RsfS is the ribosomal silencing factor of Staphylococcus, a protein that keeps the ribosomal subunits from joining. The site in this run was a largely aromatic and aliphatic surface formed by strands and neighbouring helices, with charged residues around it.

Target sequence: MQVEQILDIAIKAVESKKAEEVISLNLEGIHDMADYFVICHGSNELQVQAIGRAVKEAADKEGINVSVFEGLNEARWILLDLSGVIVHIFHKDERGYYNIEKLYRDAPMKTYEEAY

Starting nanobody sequence: EVQLVESGGGLVQAGDSLRLSCTASGRTSRIYFMAWFRQAPGKEREFVSVITTIFGSTDYADSVRGRFSISADSAKNTVYLQMNSLKPEDTAVYYCAVARSLRARGRREEDFYEHWGQGTQVTVSS

Predicted starting complex, target first:
């Protein structure tokens, strides 16, 4: 399965649980350990957990190896590694501490806030 | 169990540089935060610097910002503290600490960190 297909699966999964401020960062050629970051947040711990479970279930359904699945119980920052697509799901209160857009200004960024 | 070993401490003069190392061994998987704290004689242990291993994001106490630089070598499970323009006020025992907790809030506080080294003495004479 191509990494762009994995990315699309991850994006659709987080959107299915109404994740907020969904972005992707294309790290190909920039970062040796990840092809893409997907970054989003949920408004509360229950939504954050729902988003994390949705990503895990979507990956499992498609036969994608999930090598990392951390932070689900605390629901402050969930991390999933979907074969080089790294999904970061923050609680909204944690999202601003890193200002990830600023850290990765040089990486191509795509936003997924469209309701269409 | 994780074991942390600091090295690189010593006696130096004001204005000198020194580089500390801390190597983690044992159950080192999924260490997401590596930090330095210090304790001067008669004072409470204080935050110096932290690196978030996932992003490489760094943070510093105001007293060391611009003089100290934290870095990590994930392949070696090692964190470094480059200390430049050292002052007598930097004299302390320096401790390495690590955490597996995936959260950002509280990373400057001692109780965020799950494992601690024994410390290495840095003495800066005037």
């Amino acid at each position: 399965m191509q990494v762009e297909q994995i990315l699309d699966i991850a994006i659709k999964a987080v959107e299915s649980k109404k994740a907020e401020e969904v972005i992707s960062l294309n790290l190909e050629g920039i970062h040796d350990m990840a092809d893409y970051f997907v970054i989003c947040h949920g408004s509360n711990e229950l939504q954050v957990q729902a988003i994390g479970r949705a990503v895990k279930e979507a990956a499992d359904k498609e036969g994608i190896n999930v090598s990392v699945f951390e932070g689900l119980n605390e629901a402050r920052w969930i991390l999933l590694d979907l074969s080089g697509v790294i999904v970061h799901i923050f609680h909204k209160d944690e999202r601003g501490y890193y200002n990830i857009e600023k850290l990765y200004r040089d990486a191509p960024m795509k936003t997924y806030e469209e309701a269409y | 169990e994780v074991q942390l070993v600091e090295s690189g401490g010593g006696l130096v003069q004001a204005g000198d540089s020194l580089r500390l190392s801390c190597t983690a061994s044992g159950r080192t998987s999924r260490i997401y935060f590596m930090a330095w704290f210090r304790q001067a004689p008669g004072k409470e242990r204080e935050f110096v610097s932290v690196i978030t291993t996932i992003f490489g994001s760094t943070d510093y106490a105001d007293s060391v910002r611009g003089r100290f630089s934290i870095s990590a070598d994930s392949a070696k499970n090692t964190v470094y503290l480059q200390m430049n323009s050292l002052k007598p006020e930097d004299t302390a025992v320096y401790y390495c600490a690590v955490a597996r907790s995936l959260r950002a809030r509280g990373r400057r506080e001692e109780d965020f960190y799950e494992h601690w080294g024994q410390g290495t003495q840095v003495t800066v004479s005037s």

All structures and binding effects here were computed, and none were measured. Numbering runs sequentially along each chain, without an antibody scheme.

In the starting model, the binder's CDR1 lay against target Glu70, Trp77 and Leu79. CDR2 met the aromatic patch around Trp77 and Tyr98, while CDR3 reached from the strands to helical Glu94, Tyr97 and Tyr98. Each trial altered the running best, initially this design.

The first trial, L102G, was predicted to be detrimental to binding. Leu102 in the binder's CDR3 had rested against target Glu70, Trp77 and Leu79, and the glycine variant could not be placed reliably. Removing the side chain probably both uncovered that surface and loosened the loop.

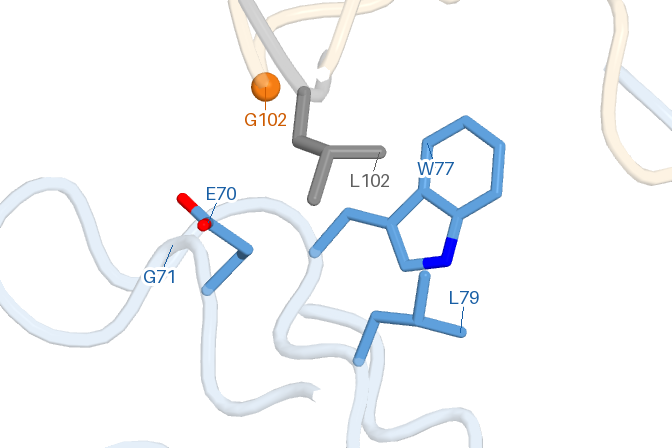
L102G overlaid on the earlier pose, with the old side chain gray, the new residue orange, and target Glu70, Trp77 and Leu79 blue. In every panel, a dashed line is a polar contact in that particular model; the discussion ignores those that don't recur across predictions.

Carrying Y32F in CDR1, the binder was predicted to bind worse than the running best. Its Tyr32 had touched target Leu79, and the variant had no dependable pose. Phenylalanine keeps the ring, so that contact does not explain why losing the hydroxyl mattered.

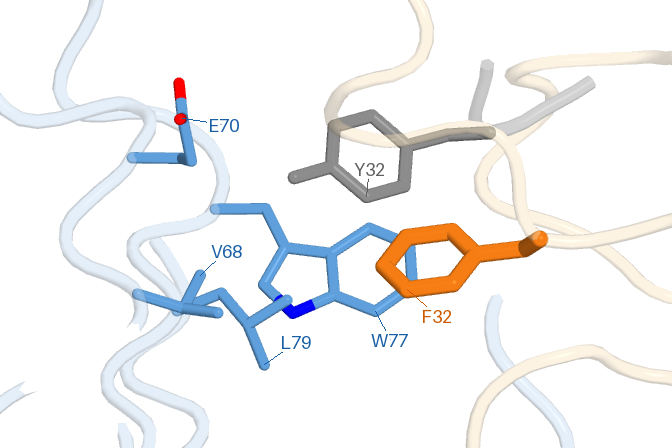
Y32F beside target Val68, Glu70, Trp77 and Leu79.

Following F55Y in CDR2, predicted affinity decreased relative to the running best. Binder Phe55 had occupied a pocket lined by target Phe37, Trp77, His88, Phe90, Tyr98, Ile100 and Tyr104. The variant's placement was uncertain, but an added hydroxyl could be too bulky or too polar for that enclosure.

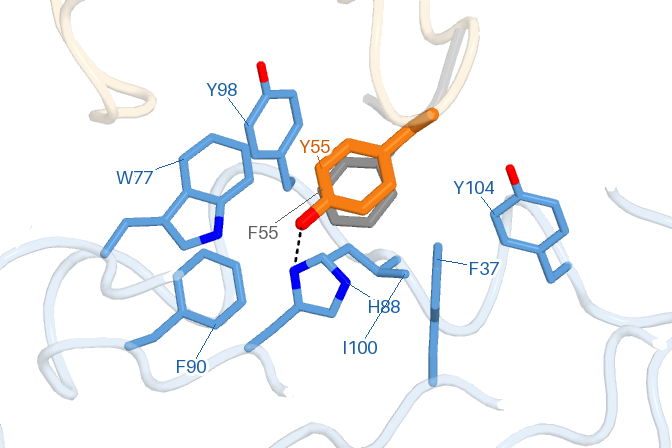
F55Y among target Phe37, Trp77, His88, Phe90, Tyr98, Ile100 and Tyr104.

The S57R variant formed a complex modelled as less tight than the running best. The small Ser57 of CDR2 had sat against target Tyr98. No trustworthy arrangement emerged with arginine, whose long, charged side chain may have been awkward beside this hydrophobic patch.

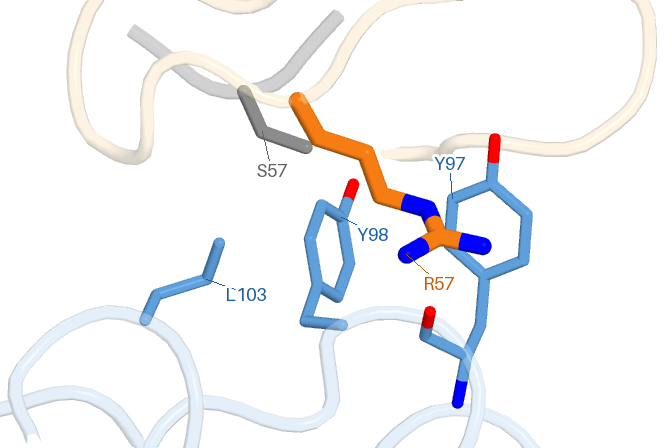
S57R near target Tyr97, Tyr98 and Leu103.

For Y32W with L102G, the affinity prediction was a decline from the running best. Both original binder residues had touched target Leu79, and the new contacts could not be established. Since L102G had already done badly alone, this showed only that tryptophan did not rescue it.

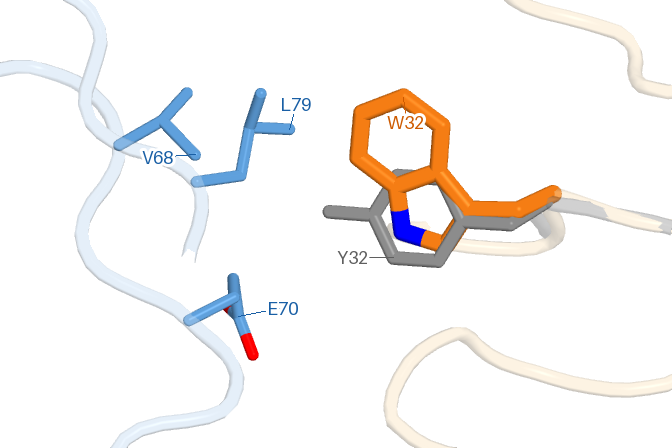
Y32W overlaid on the earlier pose, with target Val68, Glu70 and Leu79.

As far as predicted binding went, I54L with F55Q was detrimental. Binder Ile54 had leaned on target Trp77 and Leu79, next to Phe55 in the pocket. The variant found no convincing fit. Burying a polar amide is a plausible cost, although the two swaps were not separated.

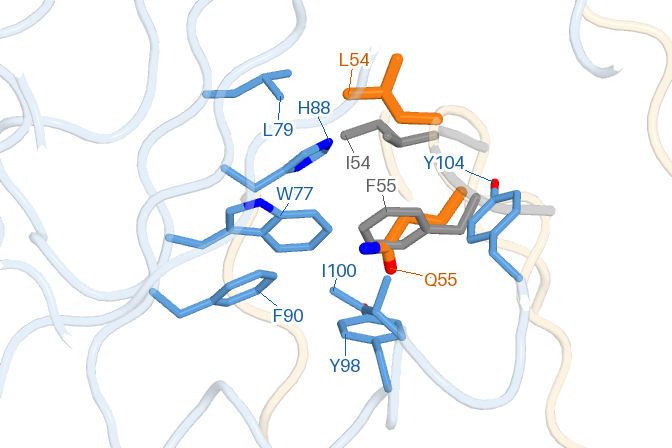
I54L and F55Q overlaid on the earlier pose, near target Trp77, Leu79, His88 and Tyr98.

With R30F and F33W in CDR1, the binder was expected to bind worse than the running best. Its Arg30 had formed a salt bridge with target Glu70, and its Phe33 had met target Trp77. The new pose was unreliable, and either the lost charge or the larger ring at 33 could have been responsible.

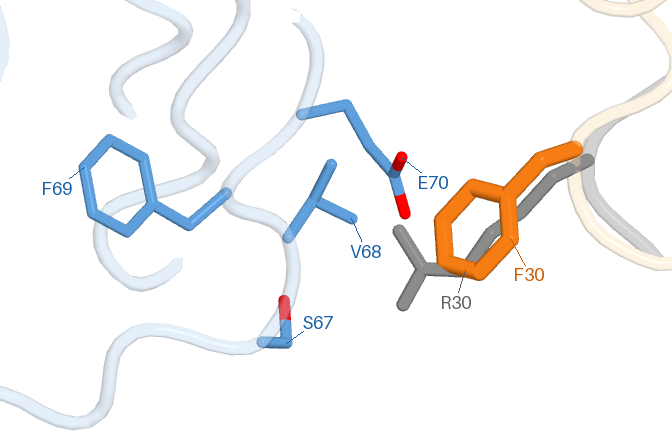
R30F overlaid on the earlier pose, along target Ser67, Val68, Phe69 and Glu70.

Computed affinity fell below the running best after F55Q with L102V, and the binding geometry was left uncertain. Glutamine again replaced the binder's pocket residue with something polar, while valine shortened the side chain that had reached target Glu70, Trp77 and Leu79. Both could have reduced hydrophobic contact.

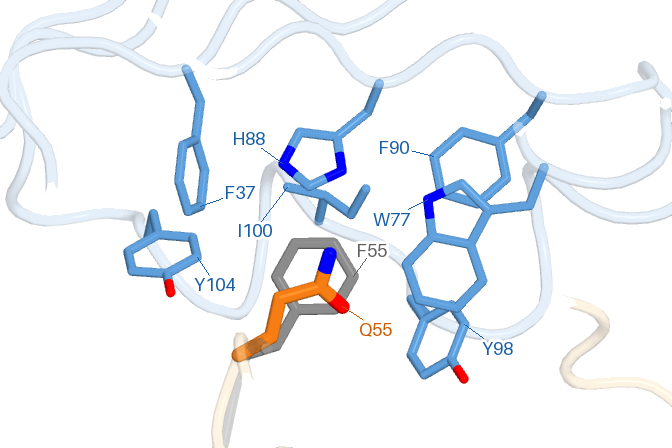
F55Q overlaid on the earlier pose, among target Phe37, Trp77, His88 and Tyr98.

The complex with the R30Q and R103L variant was predicted to be less tight than the running best. Glutamine could not reproduce binder Arg30's salt bridge to target Glu70, whereas Arg103 in CDR3 had only grazed target Arg76, Trp77 and Glu94. Removing positive charge near glutamates may have hurt, but there was no reliable model to inspect.

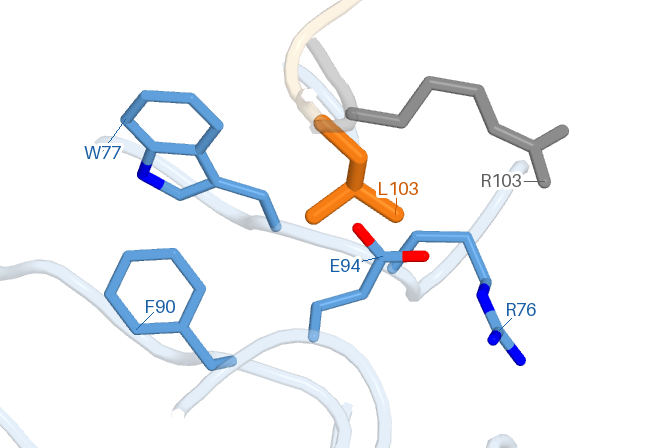
R103L overlaid on the earlier pose, near target Arg76, Trp77, Phe90 and Glu94.

For Y32F with A104G, the computed result was a decline in affinity from the running best. Ala104 in CDR3 had nestled against target Tyr97 and Tyr98 and made a backbone hydrogen bond to Glu94. The variant could not be positioned with confidence. Glycine removes a methyl and adds flexibility, but Y32F alone might account for the decline.

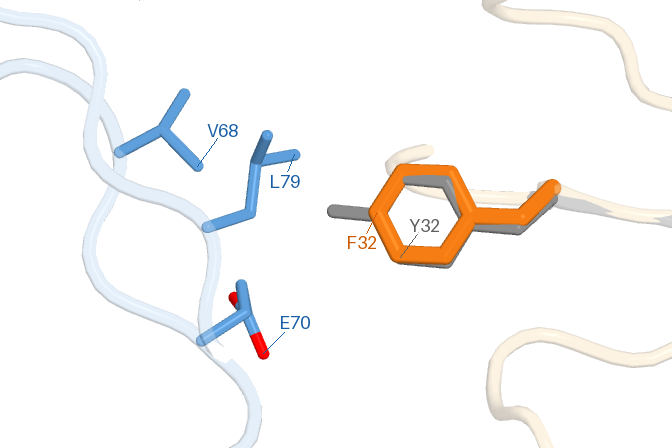
Y32F overlaid on the earlier pose, beside target Val68, Glu70 and Leu79.

Y32W with F55L was predicted to be beneficial for binding, and the variant became the running best. Binder Trp32 kept the contact with target Leu79 and extended to Val68. Leu55 stayed in the pocket against target Phe37, Trp77, His88, Tyr98 and Ile100, giving up Phe90 and now meeting Tyr104 through a backbone hydrogen bond.

Elsewhere, binder Ile54 gained target His88, and binder Arg103 settled against target Arg76 and formed a salt bridge with Glu74. Hydrogen bonds from binder Arg105 to target Glu94 and from binder Arg107 to target Tyr98 were lost. A broader ring and a smaller pocket residue may have let the loops reseat, but neither swap can be credited alone.

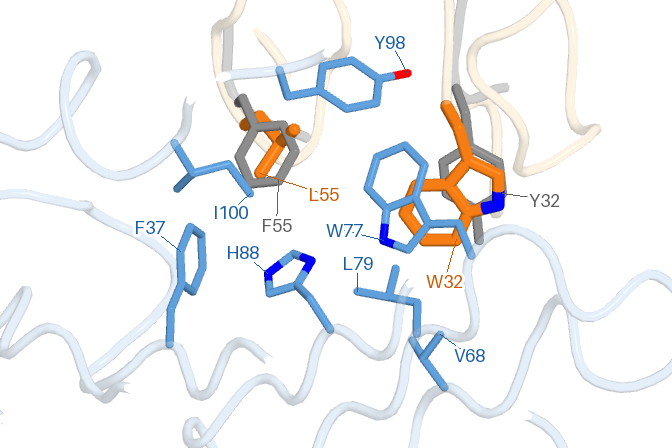
Y32W and F55L with target Phe37, Val68, Trp77, Leu79, His88, Tyr98 and Ile100.

Carrying S57G, the binder was modelled to bind worse than the new running best. Its Ser57 had only brushed target Tyr98 and Leu103, and glycine kept just the faint Leu103 contact, while binder Arg105 gained contact and a hydrogen bond with target Tyr97. These changes hardly explain the loss, though a more flexible CDR2 might.

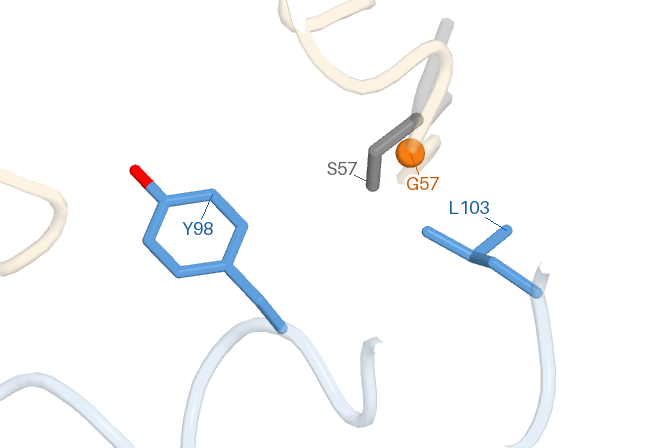
S57G beside target Tyr98 and Leu103.

When L102G was tried on this running best, predicted affinity decreased sharply. Binder Leu102 had still covered target Glu70 and Trp77, and without it the pose was again unresolved. The same direction in both backgrounds suggested that the leucine provided needed packing or loop support.

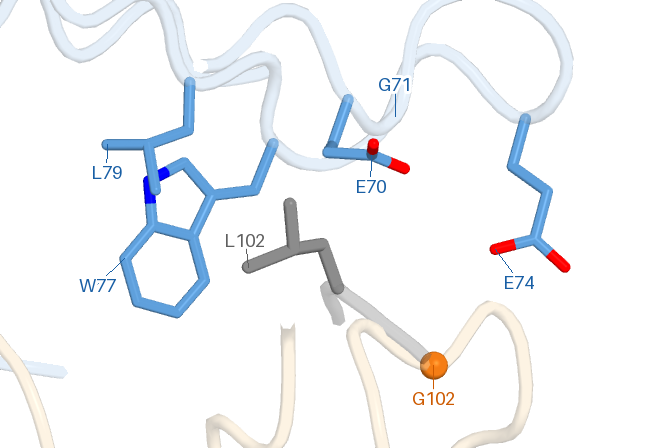
L102G overlaid on the earlier pose, near target Glu70, Glu74, Trp77 and Leu79.

The W32I and L55F variant gave a complex predicted to be far less tight than the running best. Isoleucine replaced the binder's indole over target Val68 and Leu79, and phenylalanine returned to the pocket position. No credible pose remained. Because both retained swaps were changed together, their contributions stayed entangled.

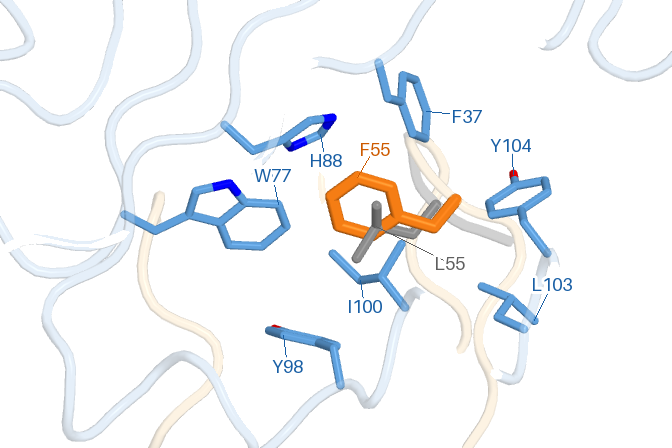
L55F overlaid on the earlier pose, among target Phe37, Trp77, His88, Tyr98 and Tyr104.

For I54Y with S57M, predicted affinity showed no real departure from the running best, and the pair was not kept. Binder Ile54 had contacted target Trp77 and His88, with a backbone hydrogen bond to His31; tyrosine instead met Val68 and hydrogen-bonded to Asp81. Binder Met57 reached much further than serine, touching target Trp77, Tyr98, Ile100, Leu103 and Tyr104 and making a backbone hydrogen bond to Tyr98.

Among other shifts, binder Thr52 and Leu55 lost their packing against target Tyr98, although Thr52 gained a hydrogen bond to it, and binder Arg30 lost its packing against target Glu70. Gains and losses apparently cancelled.

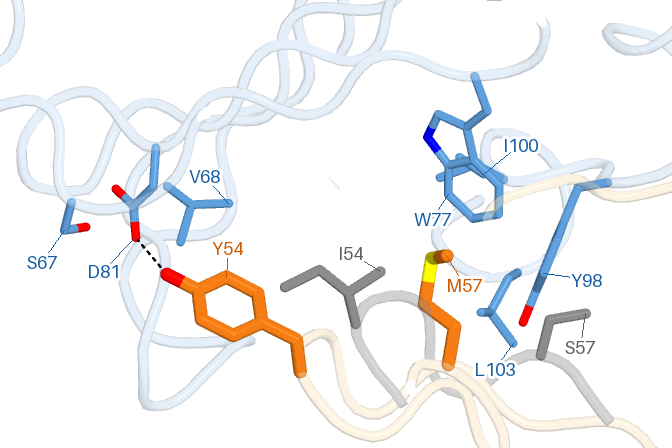
I54Y and S57M with target Val68, Trp77, Asp81, Tyr98, Ile100 and Leu103.

In terms of predicted binding, R105K with R107Y in CDR3 was strongly detrimental. Binder Arg105 had made only glancing contact with target Glu94, but Arg107 had lain against target Tyr97 and hydrogen-bonded to it. That makes R107Y the likelier cause, although it was not isolated and the variant's placement was doubtful.

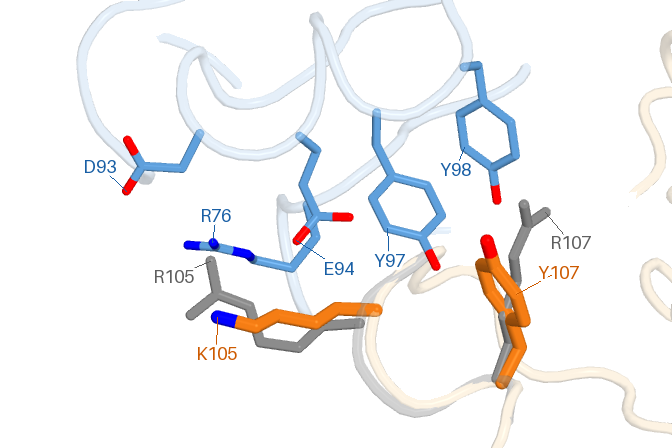
R105K and R107Y overlaid on the earlier pose, near target Arg76, Glu94, Tyr97 and Tyr98.

With R103M alone, the binder was expected to bind far worse than the running best. Its Arg103 had paired with target Glu74 and rested alongside Arg76, and the methionine variant had no secure pose. Methionine retains much of the length but none of the charge, which points to the salt bridge as important.

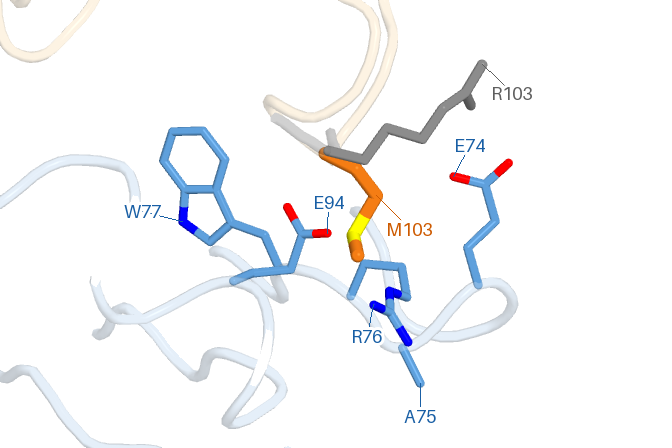
R103M overlaid on the earlier pose, beside target Glu74, Arg76, Trp77 and Glu94.

Following G56L in CDR2, predicted affinity increased greatly over the running best, and the swap was kept. Binder Gly56 had just skimmed target Leu103, and leucine itself only lightly touched His31, Leu103 and Tyr104. The larger changes lay elsewhere: binder Ile54 traded target Trp77 and His88 for Phe37, binder Trp32 gained target Glu70, and framework Ser74 met target Met33. Leucine's own contacts seem too faint to explain the gain, so it may have worked by restricting or reshaping the loop.

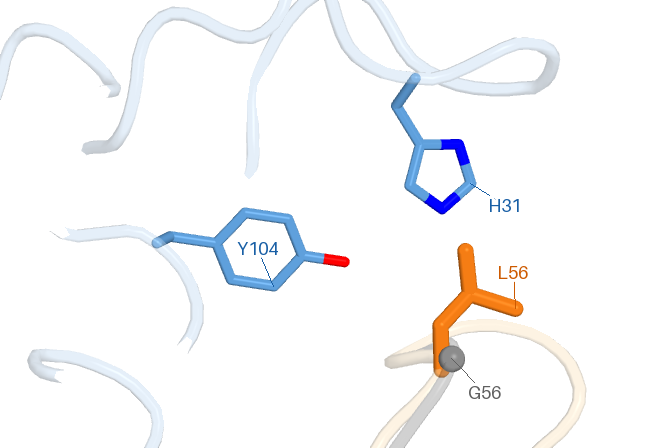
G56L near target His31 and Tyr104.

That design, carrying Y32W, F55L and G56L, was the best overall. It was predicted to bind far better than the start, and its interface was modelled with confidence.

Final sequence: EVQLVESGGGLVQAGDSLRLSCTASGRTSRIWFMAWFRQAPGKEREFVSVITTILLSTDYADSVRGRFSISADSAKNTVYLQMNSLKPEDTAVYYCAVARSLRARGRREEDFYEHWGQGTQVTVSS

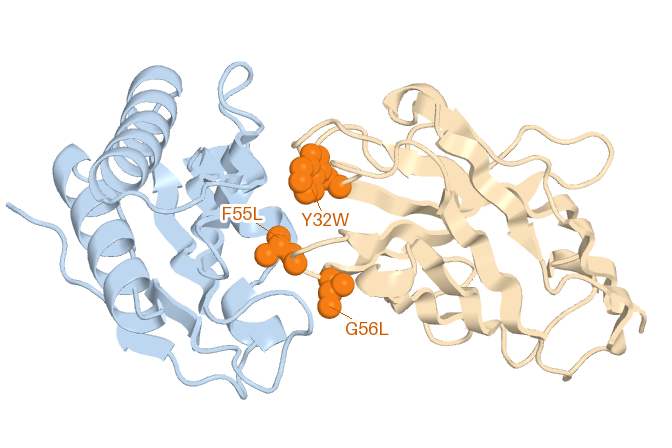
The final complex, with the target pale blue, the binder pale orange, and the Y32W, F55L and G56L side chains as orange spheres.

For this target, the predictions favored a hydrophobic centre, with binder Phe33, Thr52, Leu55 and Leu102 gathered around target Trp77, and binder Ala104 against target Tyr97 and Tyr98. They preferred leucine in the pocket at binder position 55 when paired with a broad tryptophan at 32, and leucine over glycine at 56. Around that centre they favored arginines facing glutamates, most clearly binder Arg103 with target Glu74 and, on the evidence of paired swaps only, binder Arg30 with target Glu70. They argued against polar groups at binder position 55, glycine at 57 or 102, arginine at 57, phenylalanine at 32, and the combination of lysine at 105 with tyrosine at 107.